# Reading the interface of a minibinder for SsgA

The surface this binder covers lies mostly along the target's C-terminal helix, which displays a tryptophan and a run of valines and leucines, and it extends over neighbouring loops and strands. The target is an SsgA family sporulation and cell division regulator from Streptomyces nigra, and the binder is a 91-residue miniprotein.

Target sequence: MAEQPFRTQAQGSWPDRQSKLALRIQQVVGRSCLIPISVEFLFDPAAPITVSVTFRPNLAPPSTWHIARELLYRGLFESSGTGDVRVWPSSTSASGVVHLLLNRDEGSALFQMGGGSLRRWLEDTYEWVGSDEELATVDWDAVVEQLLNGA

Starting binder: MTEQVLKAVKRIAKEIKDPKYKKIMERLSKGPEKVEEQEENEFNEEIFNKAFKEVLISLIELAAAMGNPKLVNLFIQLRVKQFGTINIPIN

In silico complex, binder last:
Amino acid sequence: MAEQPFRTQAQGSWPDRQSKLALRIQQVVGRSCLIPISVEFLFDPAAPITVSVTFRPNLAPPSTWHIARELLYRGLFESSGTGDVRVWPSSTSASGVVHLLLNRDEGSALFQMGGGSLRRWLEDTYEWVGSDEELATVDWDAVVEQLLNGA
Amino acid sequence: MTEQVLKAVKRIAKEIKDPKYKKIMERLSKGPEKVEEQEENEFNEEIFNKAFKEVLISLIELAAAMGNPKLVNLFIQLRVKQFGTINIPIN
Repeated sequence: MAEQPFRTQAQGSWPDRQSKLALRIQQVVGRSCLIPISVEFLFDPAAPITVSVTFRPNLAPPSTWHIARELLYRGLFESSGTGDVRVWPSSTSASGVVHLLLNRDEGSALFQMGGGSLRRWLEDTYEWVGSDEELATVDWDAVVEQLLNGA
Repeated sequence: MTEQVLKAVKRIAKEIKDPKYKKIMERLSKGPEKVEEQEENEFNEEIFNKAFKEVLISLIELAAAMGNPKLVNLFIQLRVKQFGTINIPIN
């Protein structure tokens, strides 16, 4: 159960609280063809190294990708990523258009989005769990206990 | 991070005996030894990375078999942190 059952605020005191950002972005399908698509970014402070990115196209099933938070954040300022996921800005400023390229076996998908809301949202997640703290939130005794209880 | 992962693997390898996970646990129980192999100038980053990646993959498989998506996500994140694209520049 990844989302809040009561649609309460994205941040709070609950141990399993998550932060969500919903955007309307554009898929680039041809030289002059942009198709609007919904995307949802999900940050879980218990899993702070990655952001879950769910694409919801109109005529296809949704698709979820786990993308490194640092890859997304760097991509607001400079070209970031290799292979499966690449992010880069249209300018050196973080407030402009940002490109996201996903590579799949069937082909690639290219998106463009406004970077401002994503930047502010990511900066909020870094205030919640800083880059130096990404592994500090791991309770290894609890991890072992969960693995033992699942067996 | 490596030491904590291996320590966790050693702890569960002693305790998980359910036949449902037998094959995964056989791979996991060998993981620490492969990662910690001889230290006398035999450290090889490629061998270390391959062995540790296998440990993380096996942990992902174990968490998935248990139906624990939070642990699956944690172990995927550790794999991304250690071997992810954020440490590899694009051209």

At the outset, the binder's first helix lies against target Trp140, Val144, Leu147 and Leu148. Its third helix also meets Leu147, while its fourth runs from target Val143 across to Ile49 and Thr50.

All structures and effects on binding here are computational predictions, with nothing measured. Each round mutates the incumbent, meaning the best design so far, and is compared with it.

## Round 1: p.Ala8Ser

With p.Ala8Ser, the design scores below the starting binder, which remains the incumbent. Binder Ala8 rests against target Trp140, whereas the serine variant cannot be placed on the target with confidence. A hydroxyl is probably unwelcome here, since burying it beside an aromatic ring costs hydrogen bonds to water.

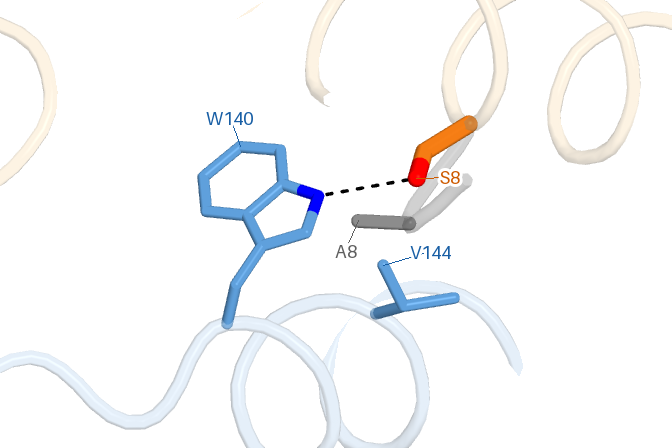
Binder p.Ala8Ser near target Trp140 and Val144, with the old side chain in gray, the new one in orange and target residues in blue. The close-ups each come from a single predicted structure, whose polar contacts are dashed; only those that persist from model to model count as bonds in the text.

## Round 2: p.Ile12Tyr and p.Ile90Val

The pair p.Ile12Tyr and p.Ile90Val is predicted to bind more weakly and is dropped. Binder Ile12 sits against target Leu147 and Leu148, but tyrosine finds no stable partner. The binder shifts, and its first helix loses contacts with target Trp140, Asp141 and Leu148, although binder Val90 now reaches target Thr64. The ring may be too bulky for this spot, but the two mutations are not tested apart.

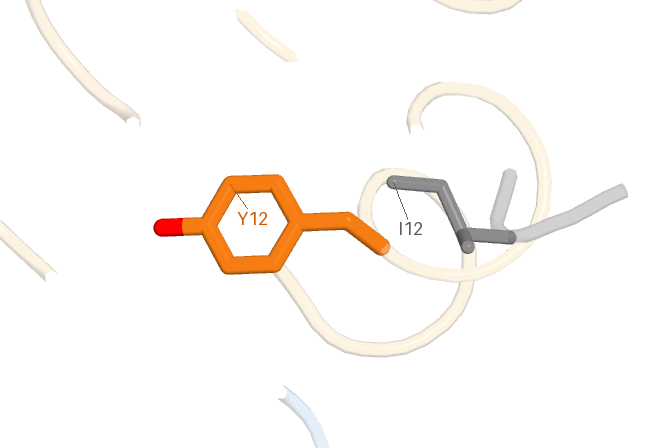
Binder p.Ile12Tyr, with the old binder overlaid on the new pose and no target residue near enough to draw.

## Round 3: p.Ala13Thr, p.Met66Gln and p.Thr85Ala

Together, p.Ala13Thr, p.Met66Gln and p.Thr85Ala score above the incumbent and are all carried forward. Binder position 13 makes no lasting target contact in either form. Binder Met66 lies against target Leu147, Gly150 and Ala151; glutamine keeps Gly150 and donates a hydrogen bond to the Leu147 backbone, a natural role for an amide near the end of a helix.

Binder Thr85 only grazes the target, while alanine settles against target Trp65, Ile67 and Val85. The smaller side chain may let the binder's strand draw closer. Either change at the interface could explain the gain, and neither is isolated.

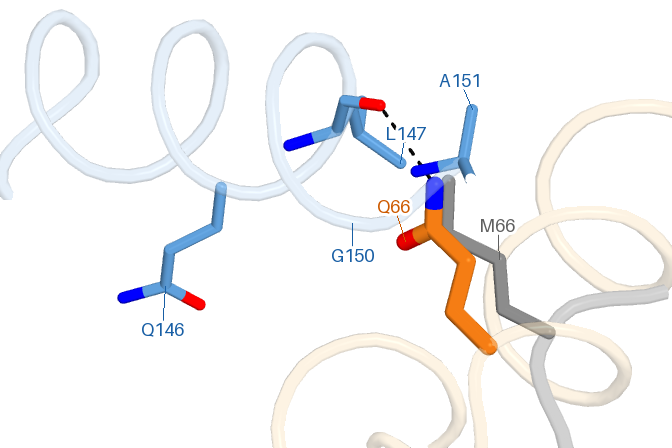
Binder p.Met66Gln beside target Gln146, Leu147, Gly150 and Ala151.

## Round 4: p.Ile12Leu

The p.Ile12Leu variant scores about level with the incumbent, so isoleucine stays. In the incumbent, binder Ile12 touches only target Leu147, and leucine adds Val144 and Leu148. Along the same helix, binder Gln4 and Val5 regain target Trp140 while Ala8 loses it. The site appears to accept either aliphatic shape.

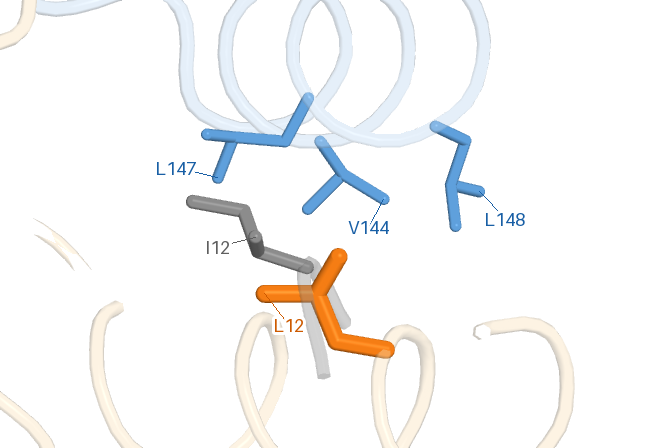
Binder p.Ile12Leu with target Val144, Leu147 and Leu148, the old binder overlaid on the new pose.

## Round 5: p.Val80His

The mutation p.Val80His is predicted to bind much more weakly and is discarded. Binder Val80 nestles among target Thr50, His66, Ile67 and Ala68, of which histidine keeps only Ala68. A compact, branched side chain seems to fill this hollow in a way that a larger, polar ring cannot.

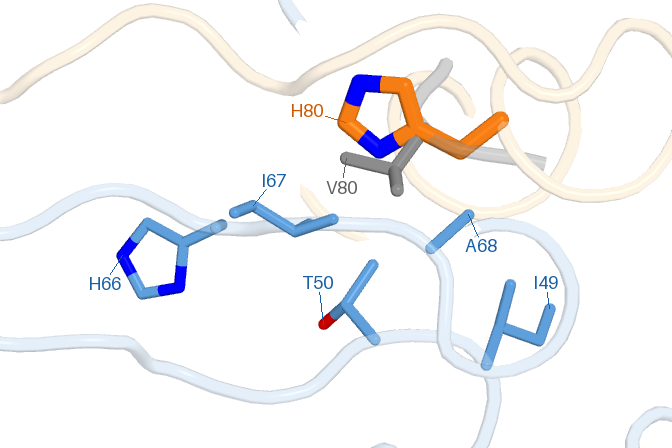
Binder p.Val80His near target Ile49, Thr50, His66, Ile67 and Ala68.

## Round 6: p.Ile12Lys and p.Lys81Leu

Combining p.Ile12Lys with p.Lys81Leu scores far below the incumbent, and neither is kept. Beforehand, binder Ile12 contacts target Leu147, and binder Lys81 lies along target Ile49 and Leu135 while forming a salt bridge with Glu134. The variant has no reliable predicted pose. Putting a charge on a hydrophobic patch could be responsible, as could replacing the lysine at 81.

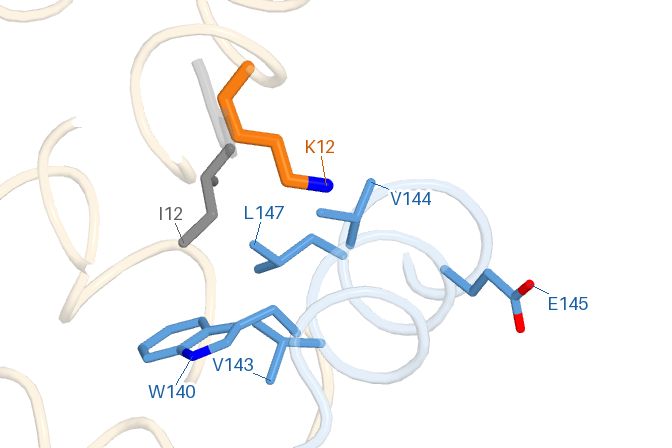
Binder p.Ile12Lys near target Trp140, Val144 and Leu147, with the variant overlaid on the earlier design's pose.

## Round 7: p.Ala8Val

With p.Ala8Val, the binder is predicted to bind more tightly, and it becomes the incumbent. Alanine reaches only target Trp140, while valine also meets Val143 and Val144. Binder Gln4 and Val5 return to Trp140 too, though binder Leu74 loses touch with it. Taken with the serine result, this suggests a hydrophobic recess with a little more room than alanine can fill.

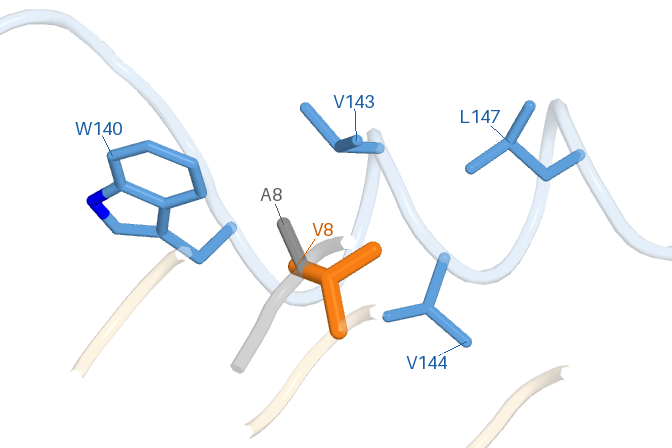
Binder p.Ala8Val with target Trp140, Val143, Val144 and Leu147, the old binder overlaid on the new pose.

## Round 8: p.Glu15Tyr and p.Leu71Trp

The double mutant p.Glu15Tyr and p.Leu71Trp scores far below the incumbent and is set aside. Binder position 15 touches target Leu148 as either residue. Binder Leu71 contacts target Val143, Gln146 and Leu147; tryptophan trades Leu147 for Ala142 and adds a hydrogen bond to Gln146. Binder Ile16 and Tyr21 also lose target Ala151. The added bulk may pry the binder from the end of the target helix, though either ring could be the cause.

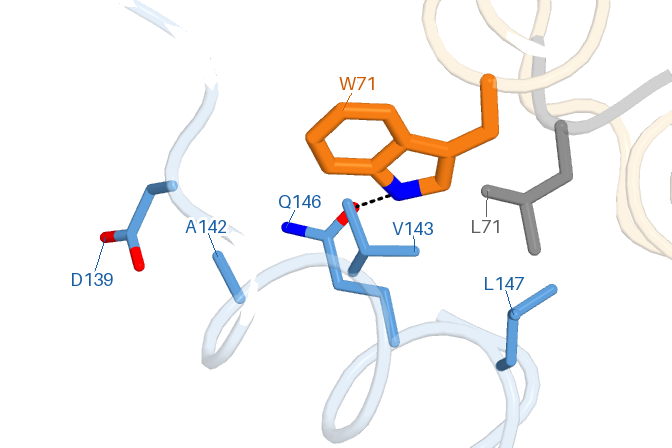
Binder p.Leu71Trp beside target Ala142, Val143, Gln146 and Leu147.

## Round 9: p.Leu78Ile

Introducing p.Leu78Ile gives a design predicted to bind more weakly, so leucine stays. Both side chains touch target Trp140, but with isoleucine, binder Phe75 loses target Val143 and binder Lys81 loses target Leu135. Isoleucine branches closer to the backbone, which may disturb how the fourth helix sits.

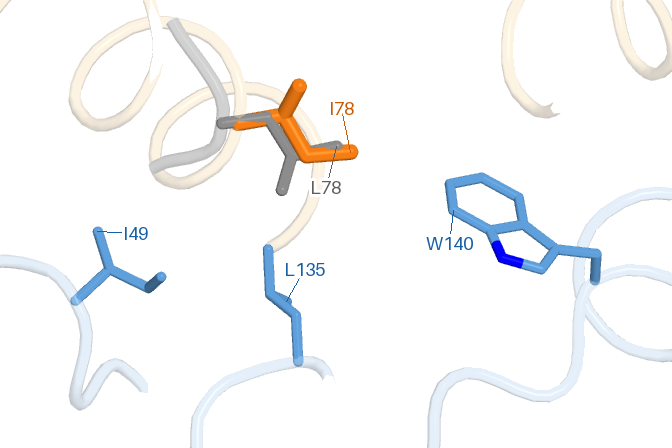
Binder p.Leu78Ile near target Ile49, Leu135 and Trp140.

## Round 10: p.Val5Trp, p.Gln66Met and p.Ile88Asn

The trio p.Val5Trp, p.Gln66Met and p.Ile88Asn scores far below the incumbent, which stands. Binder Val5 touches target Trp140, whereas tryptophan holds no consistent contact. Met66 still lies against target Leu147 and Gly150 but cannot make glutamine's hydrogen bond. Binder Asn88 keeps the backbone hydrogen bond with target Thr64 but loses isoleucine's contact with His66. Each mutation gives something up, so the drop cannot be assigned to any one.

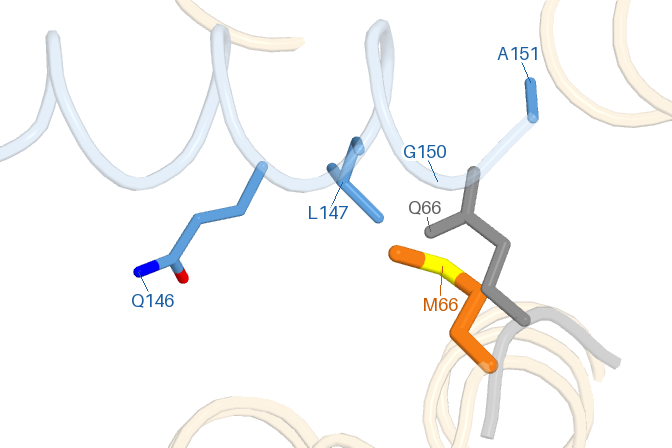
Binder p.Gln66Met beside target Gln146, Leu147, Gly150 and Ala151.

## Round 11: p.Ala85Lys

The p.Ala85Lys variant is predicted to bind much more weakly and is not kept. Binder Ala85 tucks against target Trp65, Ile67 and Val85, while lysine makes no stable contact. Backbone hydrogen bonds on either side vanish too, from binder Gly84 to target Ala68 and from binder Ile86 to target His66. A long, charged side chain probably cannot fit this hydrophobic space without separating the paired strands.

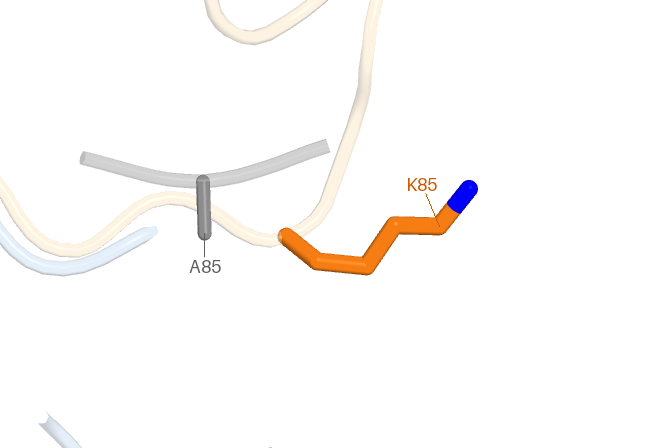
Binder p.Ala85Lys, with the old binder overlaid on the new pose and no target residue within drawing range.

## Round 12: p.Gln77Tyr

With p.Gln77Tyr, the design scores far below the incumbent, so glutamine remains. Binder Gln77 contacts target Ala47, Ile49 and Thr50 and hydrogen-bonds to the Ile49 backbone. Tyrosine keeps Ala47 and Ile49 but loses Thr50 and the hydrogen bond, and binder Val80 slips off target Ile67. This loop seems to need a slim, flexible side chain that can reach its backbone.

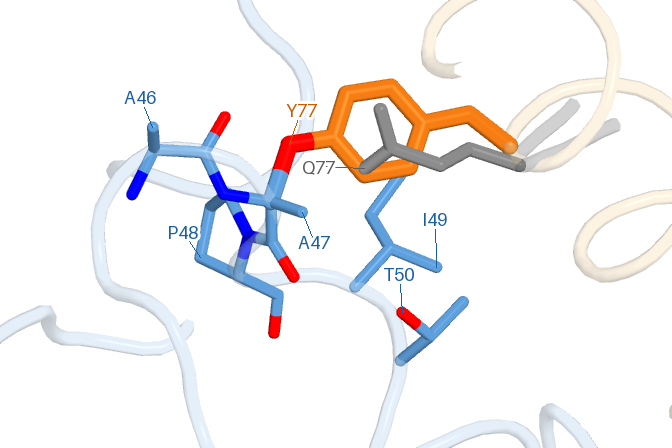
Binder p.Gln77Tyr beside target Ala47, Pro48, Ile49 and Thr50.

## Round 13: p.Asn87Glu

The mutation p.Asn87Glu scores above the incumbent and is carried forward. Both residues hydrogen-bond to target Ser63 and lie against Trp65. Glutamate gives up asparagine's hydrogen bond to the Thr64 backbone but forms a salt bridge with target Arg104, and binder Ile88 gains side-chain contact with Thr64. The longer reach and negative charge likely suit the nearby arginine.

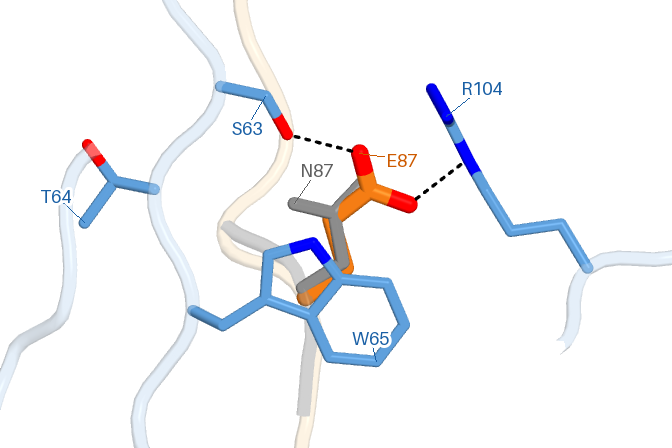
Binder p.Asn87Glu with target Ser63, Thr64, Trp65 and Arg104.

## Round 14: p.Pro32Ala and p.Asn73Ser

The pair p.Pro32Ala and p.Asn73Ser is predicted to bind more tightly, and both join the incumbent. Binder position 32 has no lasting target contact before or after, and Ser73 only brushes target Ala47, where asparagine has no regular partner. Salt bridges from binder Arg11 to target Asp141 and from binder Lys81 to target Glu134 actually disappear. The contacts do not explain this gain.

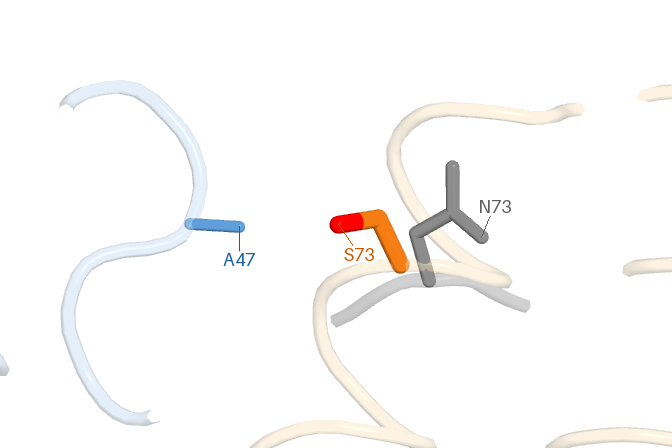
Binder p.Asn73Ser near target Ala47.

## Round 15: p.Ile12Leu, p.Pro69Glu and p.Glu87Asn

Together, p.Ile12Leu, p.Pro69Glu and p.Glu87Asn score below the incumbent and are dropped. Binder Leu12 touches target Leu147 and Leu148 just as isoleucine does, and binder position 69 makes no steady contact either way. Asn87 regains the target Thr64 backbone but offers Arg104 a hydrogen bond in place of the salt bridge. Binder Val8 and Phe75 also lose target Val143. The earlier single mutations point to the lost charge at 87, although p.Pro69Glu may contribute.

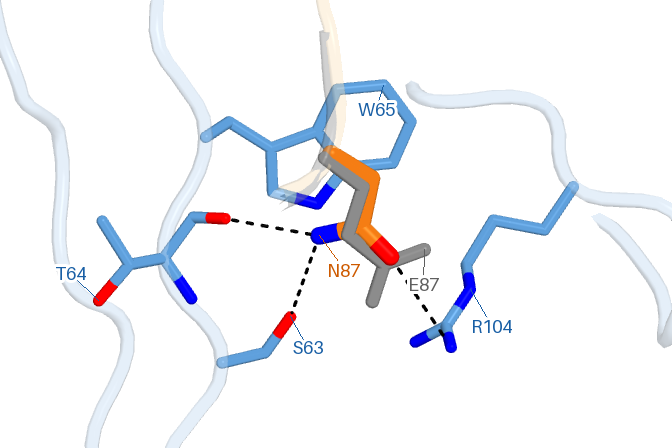
Binder p.Glu87Asn with target Ser63, Thr64, Trp65 and Arg104.

## The best design

The round 14 design is the best overall. It scores far above the start, with a confidently predicted interface, and carries p.Ala8Val, p.Ala13Thr, p.Pro32Ala, p.Met66Gln, p.Asn73Ser, p.Thr85Ala and p.Asn87Glu.

Final binder: MTEQVLKVVKRITKEIKDPKYKKIMERLSKGAEKVEEQEENEFNEEIFNKAFKEVLISLIELAAAQGNPKLVSLFIQLRVKQFGAIEIPIN

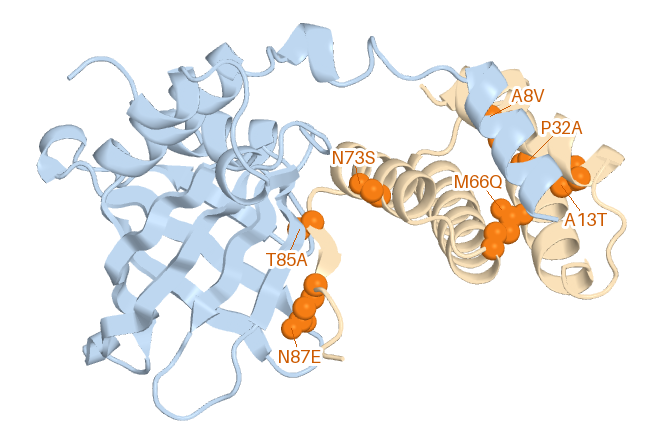
The whole final complex, with the target in pale blue, the binder in pale orange and side chains that differ from the start as orange spheres.

## What this target wants from a binder

Along the target's C-terminal helix, from Trp140 to Leu148, the predictions favor modest aliphatic side chains: valine at binder position 8, isoleucine or leucine at 12, and leucine rather than isoleucine at 78. Binder Val5, Leu71 and Phe75 complete this face. Gln66 adds a hydrogen bond to the target backbone, though its benefit is never isolated.

At the target's loop and strand, they favor binder Gln77 reaching the Ile49 backbone, a compact Val80, and a small Ala85 that leaves room for backbone pairing with target Thr64, His66 and Ala68. At binder position 87, they prefer glutamate facing target Arg104.

The predictions argue against serine at binder position 8, rings at 77 or 80, and lysine at 85. Large aromatics at 5, 12, 15 and 71, and lysine at 12, also appear only in lower-scoring designs, but always alongside other mutations, so the case against them is less certain.